# Antibody substitutions against small ubiquitin-related modifier

The target was small ubiquitin-related modifier from Erythranthe guttata: MSTSGEEENQKPIAQPGYVNIKVNSQDGKQVFFRINRNTPLKKLMCAYRAKESLDNSIVFLFNGGRIRETHTPDKLEMKDGDEIDAMSNQIGGATSTDHA

The starting antibody Fv, numbered sequentially along each chain: VH: DVQLQESGPSLVKPSQTLSLTCSVTGDSNDNGRWSWIRKFPGNRLEYMGYVLSRGNAFYNPSLKSRISITRDTSKNQYYLDLNSVTTEDTATYYCANMSRFYWGQGTLVTVSA VL: DIVLTQSPATLSVTPGNSVSLSCRASQSVKILLHWYQQKSHESPRLLIKYASIRASGIPSRFRGRGRGTRFRLSINSVETEDFGMYFCQQNDSEPFTFGGGTKLEIK

In silico complex, binder last:
């Protein structure tokens, strides 16, 4: 059983060796990904940036920790339906605007 | 509410293994970095390491050959083992979930002959 | 290892005045910088997470700012309950590290 797909439909179907991940933007939008447990999350992060027309300033967080490009879903012990937060790296890194 | 409580000996002799237990209670799912942090005399904090819910762990390289952090999900507990202690390991030991920022109350462990 | 350098080491203030505490990282930690308060015989209390987000129940007089390598914690109108130790902590890169602390004391 193999399929290729970085994005998904409503309610992803679980497959062996894969995990379905939600990426939350600061404005509440969600983008869904399905990724192999052993695939570096760089692939997901690059795909997210490309889909959302974003640059490398975005920080990706899982359970409050920064996701490194070499991390895998298995290394981070991600489960089906787990969430990644995509946050701007501006003005102290929160959702705040720049007021220097 | 999630609560963390350290338990174990308050006095350990040099060369022995320091073994501590963190008991987790409350409505927690099993996610996050289940950590051990220690505070030395003089207010220096050291992040010792963490274990994830299914057993993947990170250890501070300064402790790598001496430290083990493990967990038992059936008991909702995780553990610190620190081998070959010396008086320099005297500290207050905290368990913490550093993904959600929950801290235990801390336990003072003195290493003394 | 990422070194977090806090300054000043001790800050004396009269209640009602405002203060600013500094934390400098030896390399970028992006926004993965958190601030804790610790009083004698207590566990650390989270004040600010991700550089600028106040933790639940933290009074608005506490404000964090910064990104990358330079971070500040501001306390407007210091109250007597605010005296104690303040630590910054990064979880961008393992091993995670703490700053050496700033002692906030009554003048």
């Amino acid at each position: 059983m193999s399929t290729s797909g970085e994005e998904e439909n409503q309610k992803p179907i679980a497959q062996p060796g894969y995990v379905n991940i939600k990426v939350n933007s600061q404005d509440g939008k969600q983008v869904f990904f399905r990724i192999n447990r052993n695939t570096p999350l760089k692939k997901l992060m690059c795909a997210y940036r490309a889909k959302e027309s974003l640059d490398n300033s975005i920080v990706f967080l899982f359970n409050g920790g920064r996701i490194r490009e070499t991390h895998t879903p298995d290394k981070l012990e991600m489960k089906d339906g787990d969430e990644i937060d995509a946050m701007s790296n501006q003005i102290g890194g929160a959702t705040s605007t720049d007021h220097a | 509410d999630v609560q963390l409580q350290e338990s174990g000996p308050s006095l350990v002799k040099p060369s022995q293994t320091l073994s501590l237990t963190c008991s987790v209670t409350g409505d927690s799912n099993d996610n996050g970095r289940w950590s051990w942090i220690r505070k030395f005399p003089g207010n220096r904090l050291e992040y010792m390491g963490y274990v994830l819910s299914r057993g993947n762990a990170f250890y501070n390289p300064s402790l790598k050959s001496r430290i083990s952090i493990t967990r038992d999900t059936s008991k909702n507990q995780y553990y610190l083992d620190l081998n070959s202690v010396t008086t320099e390991d005297t500290a207050t030991y905290y368990c913490a979930n550093m993904s959600r920022f929950y801290w235990g109350q801390g336990t003072l462990v003195t290493v003394s002959a | 290892d990422i070194v977090l350098t806090q300054s000043p080491a001790t800050l004396s203030v009269t209640p009602g005045n405002s203060v600013s505490l500094s934390c400098r990282a030896s390399q970028s930690v992006k926004i993965l910088l958190h601030w804790y308060q610790q009083k004698s015989h207590e566990s650390p209390r989270l004040l600010i997470k991700y550089a600028s987000i106040r933790a639940s129940g933290i009074p608005s007089r506490f404000r964090g700012r910064g990104r990358g390598t330079r971070f500040r914690l501001s306390i407007n109108s210091v109250e007597t309950e605010d005296f104690g130790m303040y630590f910054c902590q990064q979880n961008d890169s393992e091993p995670f590290t703490f700053g050496g602390g700033t002692k906030l004391e009554i003048k």

All structures and binding effects described here were computed, and none was measured.

## Step 1: VL Asp92Gly

VL Asp92Gly was predicted to impair binding severely. In CDR-L3, the aspartate had formed a salt bridge with target Arg66 and a backbone hydrogen bond to Arg68. The glycine variant could not be placed reliably, probably because it removed the complementary charge and loosened the loop.

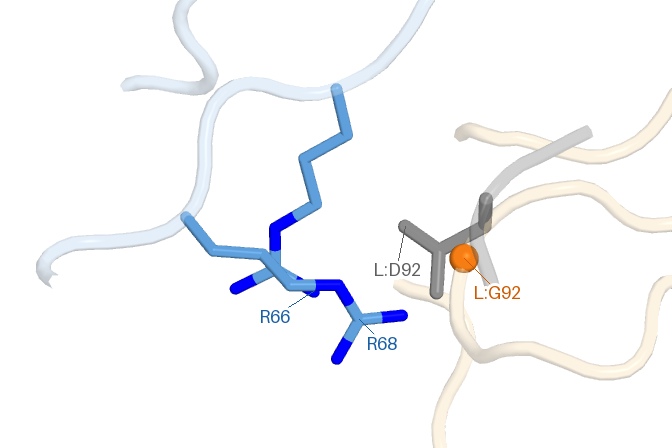
VL Asp92Gly with target Arg66 and Arg68, the old residue in gray, the new in orange and the target's in blue. In every panel, a dashed line is a polar contact in that particular model; a bond that most other predictions lack is treated as absent in the text.

## Step 2: VL Ile31Ala, Leu32Ile, Ala51Ser and Asn91Thr

These four substitutions were expected to hurt. VL Ile31 had rested against target Met87 and Asn89, and VL Leu32 against target Leu61 and Arg66, while VL Asn91 hydrogen-bonded to the target's Gly64 backbone. VL Ala51 had no lasting partner. Lost packing was a plausible cause, but no dependable complex emerged to show it.

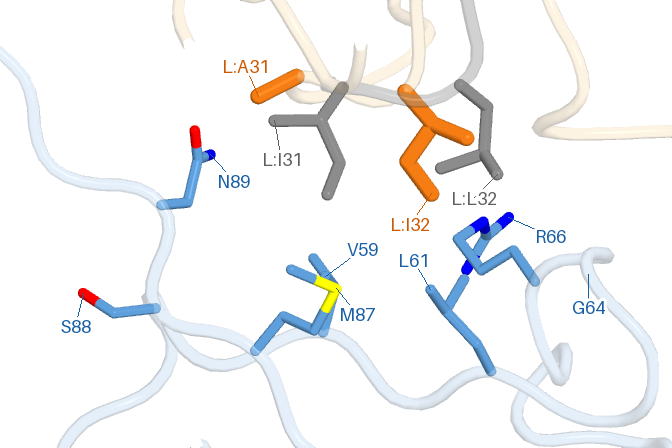
VL Leu32Ile and Ile31Ala near target Leu61, Arg66, Met87 and Asn89.

## Step 3: VH Leu52Ile

VH Leu52Ile left predicted binding essentially unchanged. The CDR-H2 leucine had leaned on target Glu77, whereas isoleucine made no persistent contact, suggesting that this packing contributed little. The starting design remained the current lead.

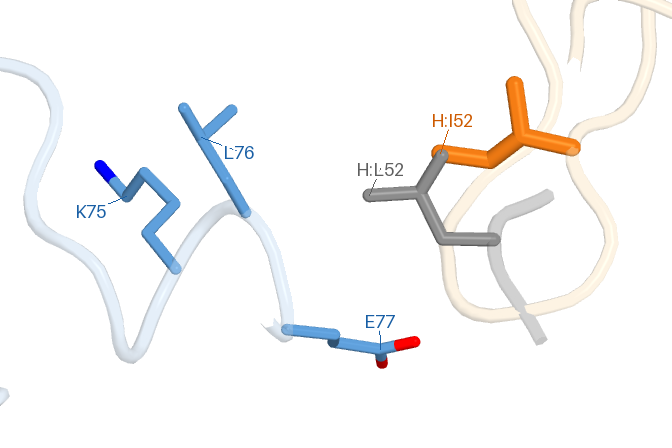
VH Leu52Ile beside target Lys75, Leu76 and Glu77.

## Step 4: VL Tyr50Asp and Asp92Ser

Together, these substitutions were predicted to impair binding greatly. VL Tyr50 had covered target Leu61 and hydrogen-bonded to the Gly64 backbone. Aspartate would suit that hydrophobic neighbor poorly, and VL Ser92 could not maintain the salt bridge to target Arg66. The variant's binding mode was uncertain.

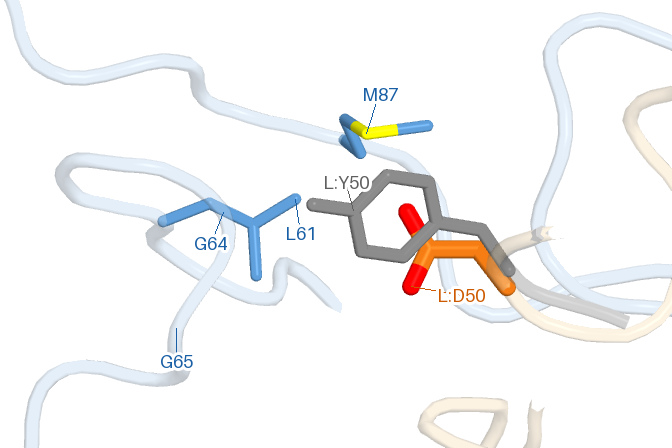
VL Tyr50Asp, superposed on the earlier complex, with target Leu61 and Gly64.

## Step 5: VH Ser53Arg and VL Ile31Phe

This pair was predicted to improve binding and became the current lead. VL Phe31 kept isoleucine's contacts with target Met87 and Asn89 and also reached Val59 and Ser88, as suits a broad ring on a partly hydrophobic surface. VH Arg53 made a backbone hydrogen bond to target Glu77, which serine had only grazed. The antibody shifted, and VH Asn31 gained hydrogen bonds to target Asn63 and Glu77. Neither substitution could be credited alone.

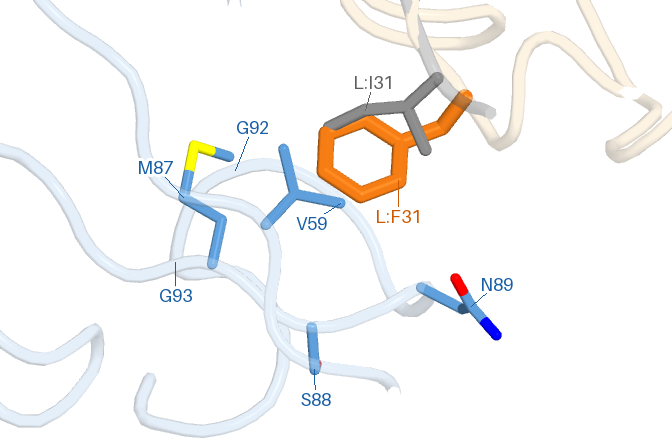
VL Ile31Phe with target Val59, Met87, Ser88 and Asn89.

## Step 6: VH Asn31Ile and Gly55Gln, VL Leu32Lys and Asn91Glu

The combination was expected to hurt badly. VH Asn31 had hydrogen-bonded to the target backbone at Leu76 and Glu77, which an isoleucine side chain cannot do, and the VH Gly55 backbone had also bonded to Glu77. VL Lys32 introduced positive charge where leucine had met target Leu61 and Arg66; VL Asn91 had been only lightly engaged. Without a credible complex, the cause stayed unresolved.

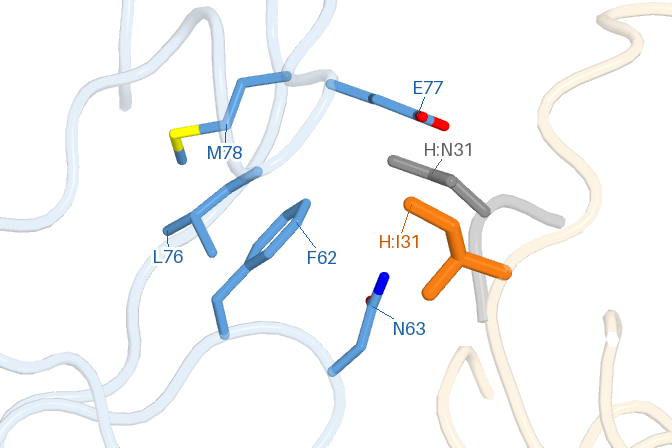
VH Asn31Ile near target Asn63, Leu76 and Glu77.

## Step 7: VH Leu52Asn and Asn56Asp, VL Tyr50Thr and Ile53Lys

Predicted binding was sharply impaired by this set. VH Leu52 and Asn56 had both packed against target Glu77, so an aspartate there may have been repelled. VL Thr50 lacked the ring that had covered target Leu61, while VL Ile53 had merely brushed target Ile91. The new contacts could not be assigned reliably.

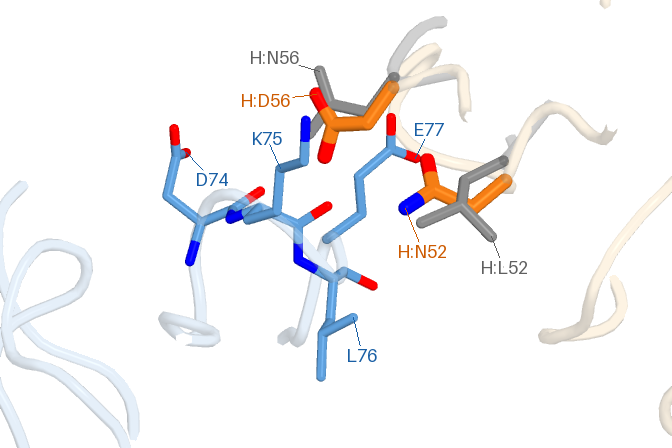
VH Asn56Asp and Leu52Asn, superposed on the earlier complex, with target Asp74 through Glu77.

## Step 8: VH Gly55Pro

VH Gly55Pro was expected to hurt. Glycine's backbone hydrogen bond to target Glu77 disappeared, plausibly because proline lacks an amide hydrogen and restricts the turn. The antibody moved and VH Asn31 lost its hydrogen bonds; a new salt bridge between VH Arg53 and target Asp82 apparently did not compensate.

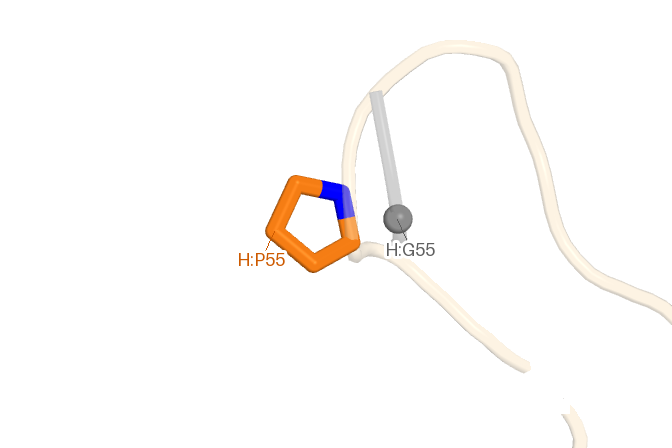
VH Gly55Pro, with the old antibody superposed on the new complex and no target residue close enough to draw.

## Step 9: VH Phe101Tyr and VL Lys30Phe

These substitutions were expected to help, and both were carried forward. VL Lys30 had lain against target Val59 and Arg66, bringing two positive charges together. Phenylalanine preserved the packing without the repulsion. That seemed the likelier explanation, since neither residue at VH 101 held a contact, but the two were never separated.

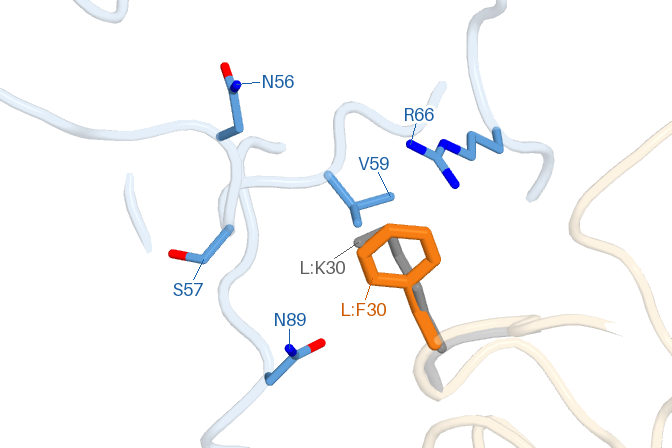
VL Lys30Phe with target Val59 and Arg66.

## Step 10: VH Arg33Leu and VL Tyr50Arg

The pair made little difference to predicted binding and was not kept. VH Leu33 lost arginine's hydrogen bond to the target's Asn63 backbone. VL Arg50 left target Leu61 and Gly64 for packing against Gln90 and a salt bridge with Asp98, while VL Phe31 also reached target Gln90. Gains and losses may have cancelled.

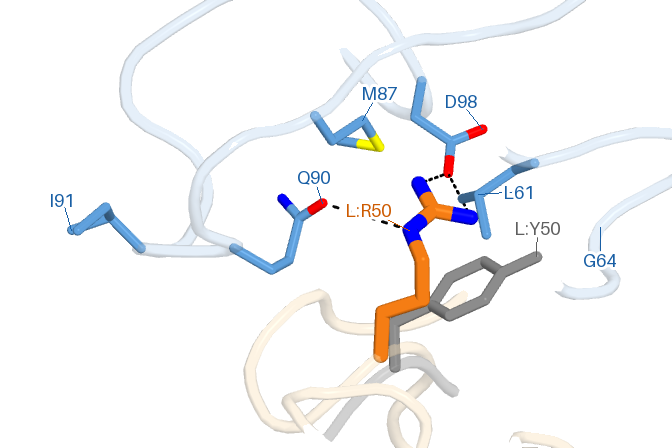
VL Tyr50Arg with target Leu61, Gly64, Gln90 and Asp98.

## Step 11: VH Phe58Met, VL Leu32Glu, Ser52Tyr and Asp92Glu

This set was predicted to impair binding substantially. VL Glu92 retained salt bridges to target Arg66 and Arg68 but lost the backbone hydrogen bond to Arg68. VL Glu32 bonded to the target's Arg66 backbone instead of packing there. VH Met58 released target Lys75, and neighboring CDR-H2 contacts fell away. VL Tyr52 reached target Gly92 and Gly93, and VH Asp30 paired with target Lys79, but these gains apparently could not replace the lost fit.

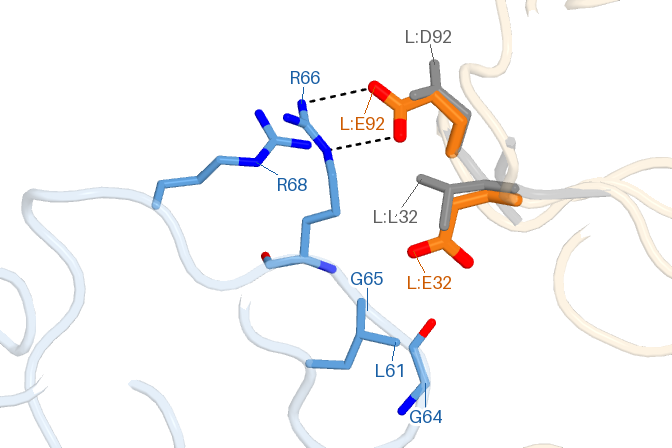
VL Leu32Glu and Asp92Glu near target Arg66 and Arg68, with the old antibody superposed on the new complex.

## Step 12: VH Arg53Tyr and VL Phe31Ile

These substitutions were predicted to be roughly neutral, so the current lead stood. VH Tyr53 kept a backbone hydrogen bond to target Glu77 and removed a positive charge near Lys79. VL Ile31 held only target Met87, but the antibody shifted and VL Phe30 took up target Met87, Ser88 and Asn89, perhaps standing in for the missing ring.

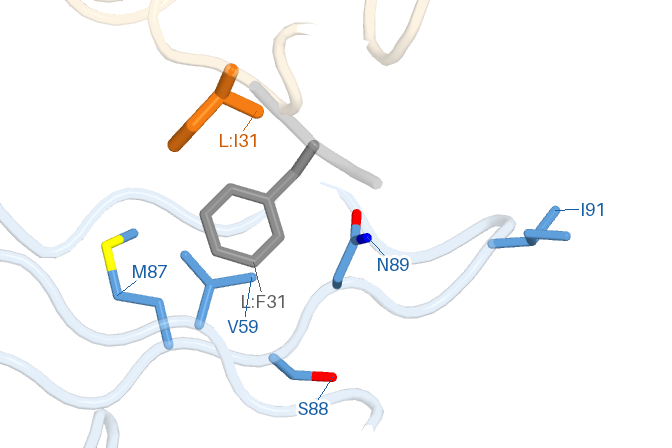
VL Phe31Ile with target Val59, Met87, Ser88 and Asn89.

## Step 13: VH Gly32Thr, Arg33Gln and Leu52Phe, VL Asp92Pro

The four together were expected to hurt severely. VL Pro92 removed the carboxylate that had paired with target Arg66 and Arg68, a likely cause given step 1. However, VH Gly32 and Arg33 had bordered target Asn63, and VH Leu52 had packed against target Leu76 and Glu77. No trustworthy complex showed how their replacements fitted.

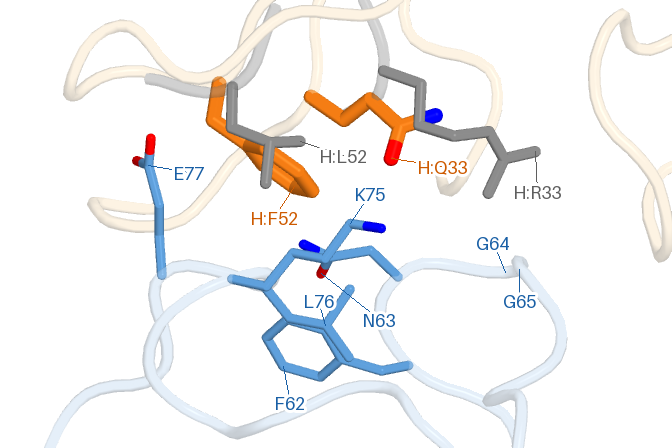
VH Leu52Phe and Arg33Gln near target Asn63, Leu76 and Glu77.

## Step 14: VH Arg33Tyr

On its own, VH Arg33Tyr was predicted to improve binding, and it joined the current lead. This CDR-H1 position traded a hydrogen bond to the target's Asn63 backbone for packing against Asn63 and Gly65, although VH Phe58 lost target Lys75. A flat ring probably suited the exposed backbone of this glycine-rich loop.

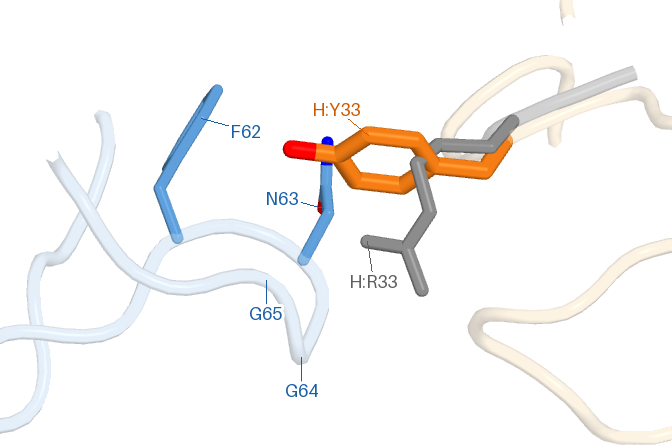
VH Arg33Tyr beside target Phe62 through Gly65.

## Step 15: VH Ser99Arg and VL Ile53Val

Binding was predicted to suffer with this pair. In CDR-H3, VH Ser99 had hydrogen-bonded to the target's Asn63 backbone; arginine bonded to the side chain instead. Its bulk may have driven the accompanying shift, which added some contacts but cost VH Asn56 a hydrogen bond to target Glu77. VL 53 had no stable partner before or after.

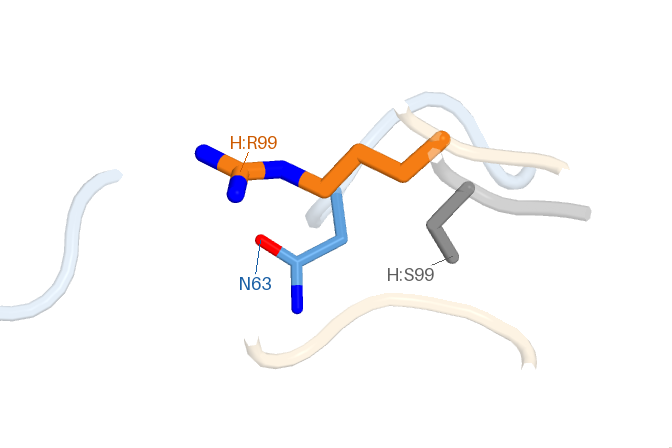
VH Ser99Arg with target Asn63.

## Step 16: VH Arg100Tyr, VL Ile53Thr, Pro95Val and Phe96Tyr

This combination was expected to help and became the current lead. None of the old residues had held a contact, and the new VH Tyr100 and VL Tyr96 only skimmed target Asn63 and Gly65, respectively. As the antibody resettled, VH Tyr33 hydrogen-bonded to the target's Phe62 backbone and VL Glu94 to target His71. Meanwhile, VL Asp92 lost its salt bridge to target Arg68, and VH Asn56 a bond to target Glu77. These exchanges did not clearly explain the gain.

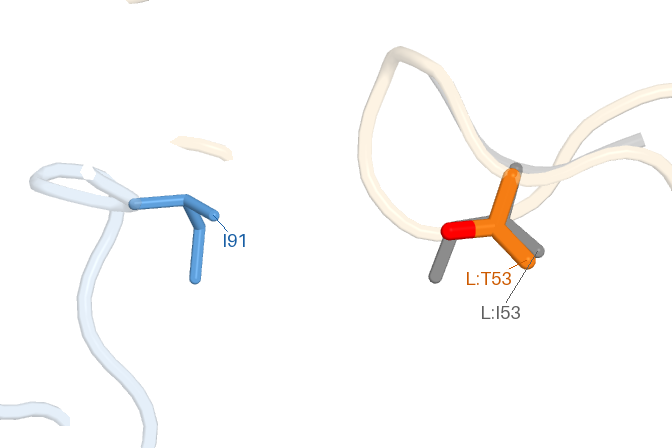
VL Ile53Thr near target Ile91.

## Step 17: VH Tyr33Arg and VL Phe31Ile

Reverting both positions was predicted to impair binding greatly. VH Arg33 made only glancing contact with target Phe62, Asn63 and Gly65, which tyrosine had engaged. VL Ile31 retained target Met87 but gave up Val59, Ser88 and Asn89, without the compensation seen in step 12. Both missing rings probably mattered.

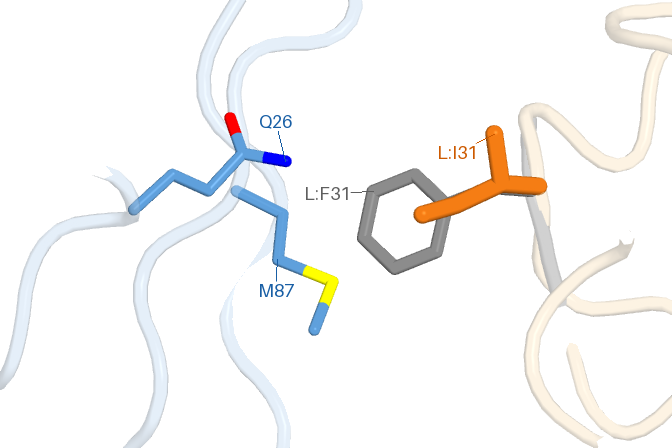
VL Phe31Ile near target Gln26 and Met87, with the old antibody superposed on the new complex.

## What the target wanted

The best design came from step 16 and was predicted to bind far better than the start, with a confidently modelled interface: VH: DVQLQESGPSLVKPSQTLSLTCSVTGDSNDNGYWSWIRKFPGNRLEYMGYVLRRGNAFYNPSLKSRISITRDTSKNQYYLDLNSVTTEDTATYYCANMSYYYWGQGTLVTVSA VL: DIVLTQSPATLSVTPGNSVSLSCRASQSVFFLLHWYQQKSHESPRLLIKYASTRASGIPSRFRGRGRGTRFRLSINSVETEDFGMYFCQQNDSEVYTFGGGTKLEIK

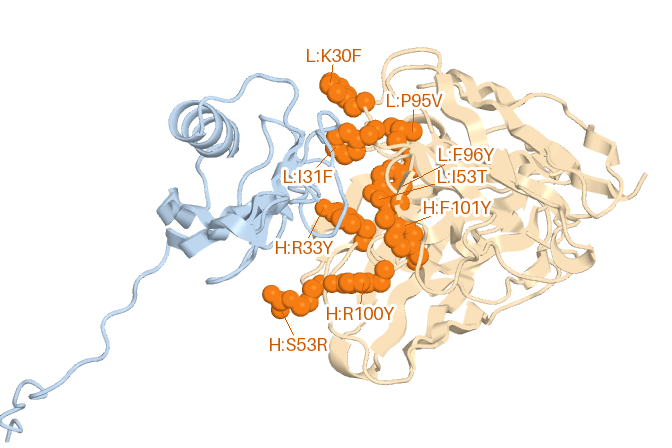
The final complex, with the target pale blue, the antibody pale orange and side chains changed from the start as orange spheres.

The predictions favored aromatic rings at VH 33, against the target's Phe62 to Gly65 loop, and at VL 30 and 31, over target Val59 and Met87 to Asn89. Only the tyrosine's benefit was isolated. They also favored aspartate at VL 92 facing target Arg66, with leucine at VL 32 alongside, a small hydrogen-bonding residue at VH 99, and a CDR-H2 backbone that gripped target Glu77 through VH 53 to 56.

They argued against replacing VL Asp92 or putting proline at VH 55. Less certainly, because these substitutions came in groups, they disfavored charge at VL 32, a positive side chain at VL 30, an acid at VH 56 and bulk at VH 99.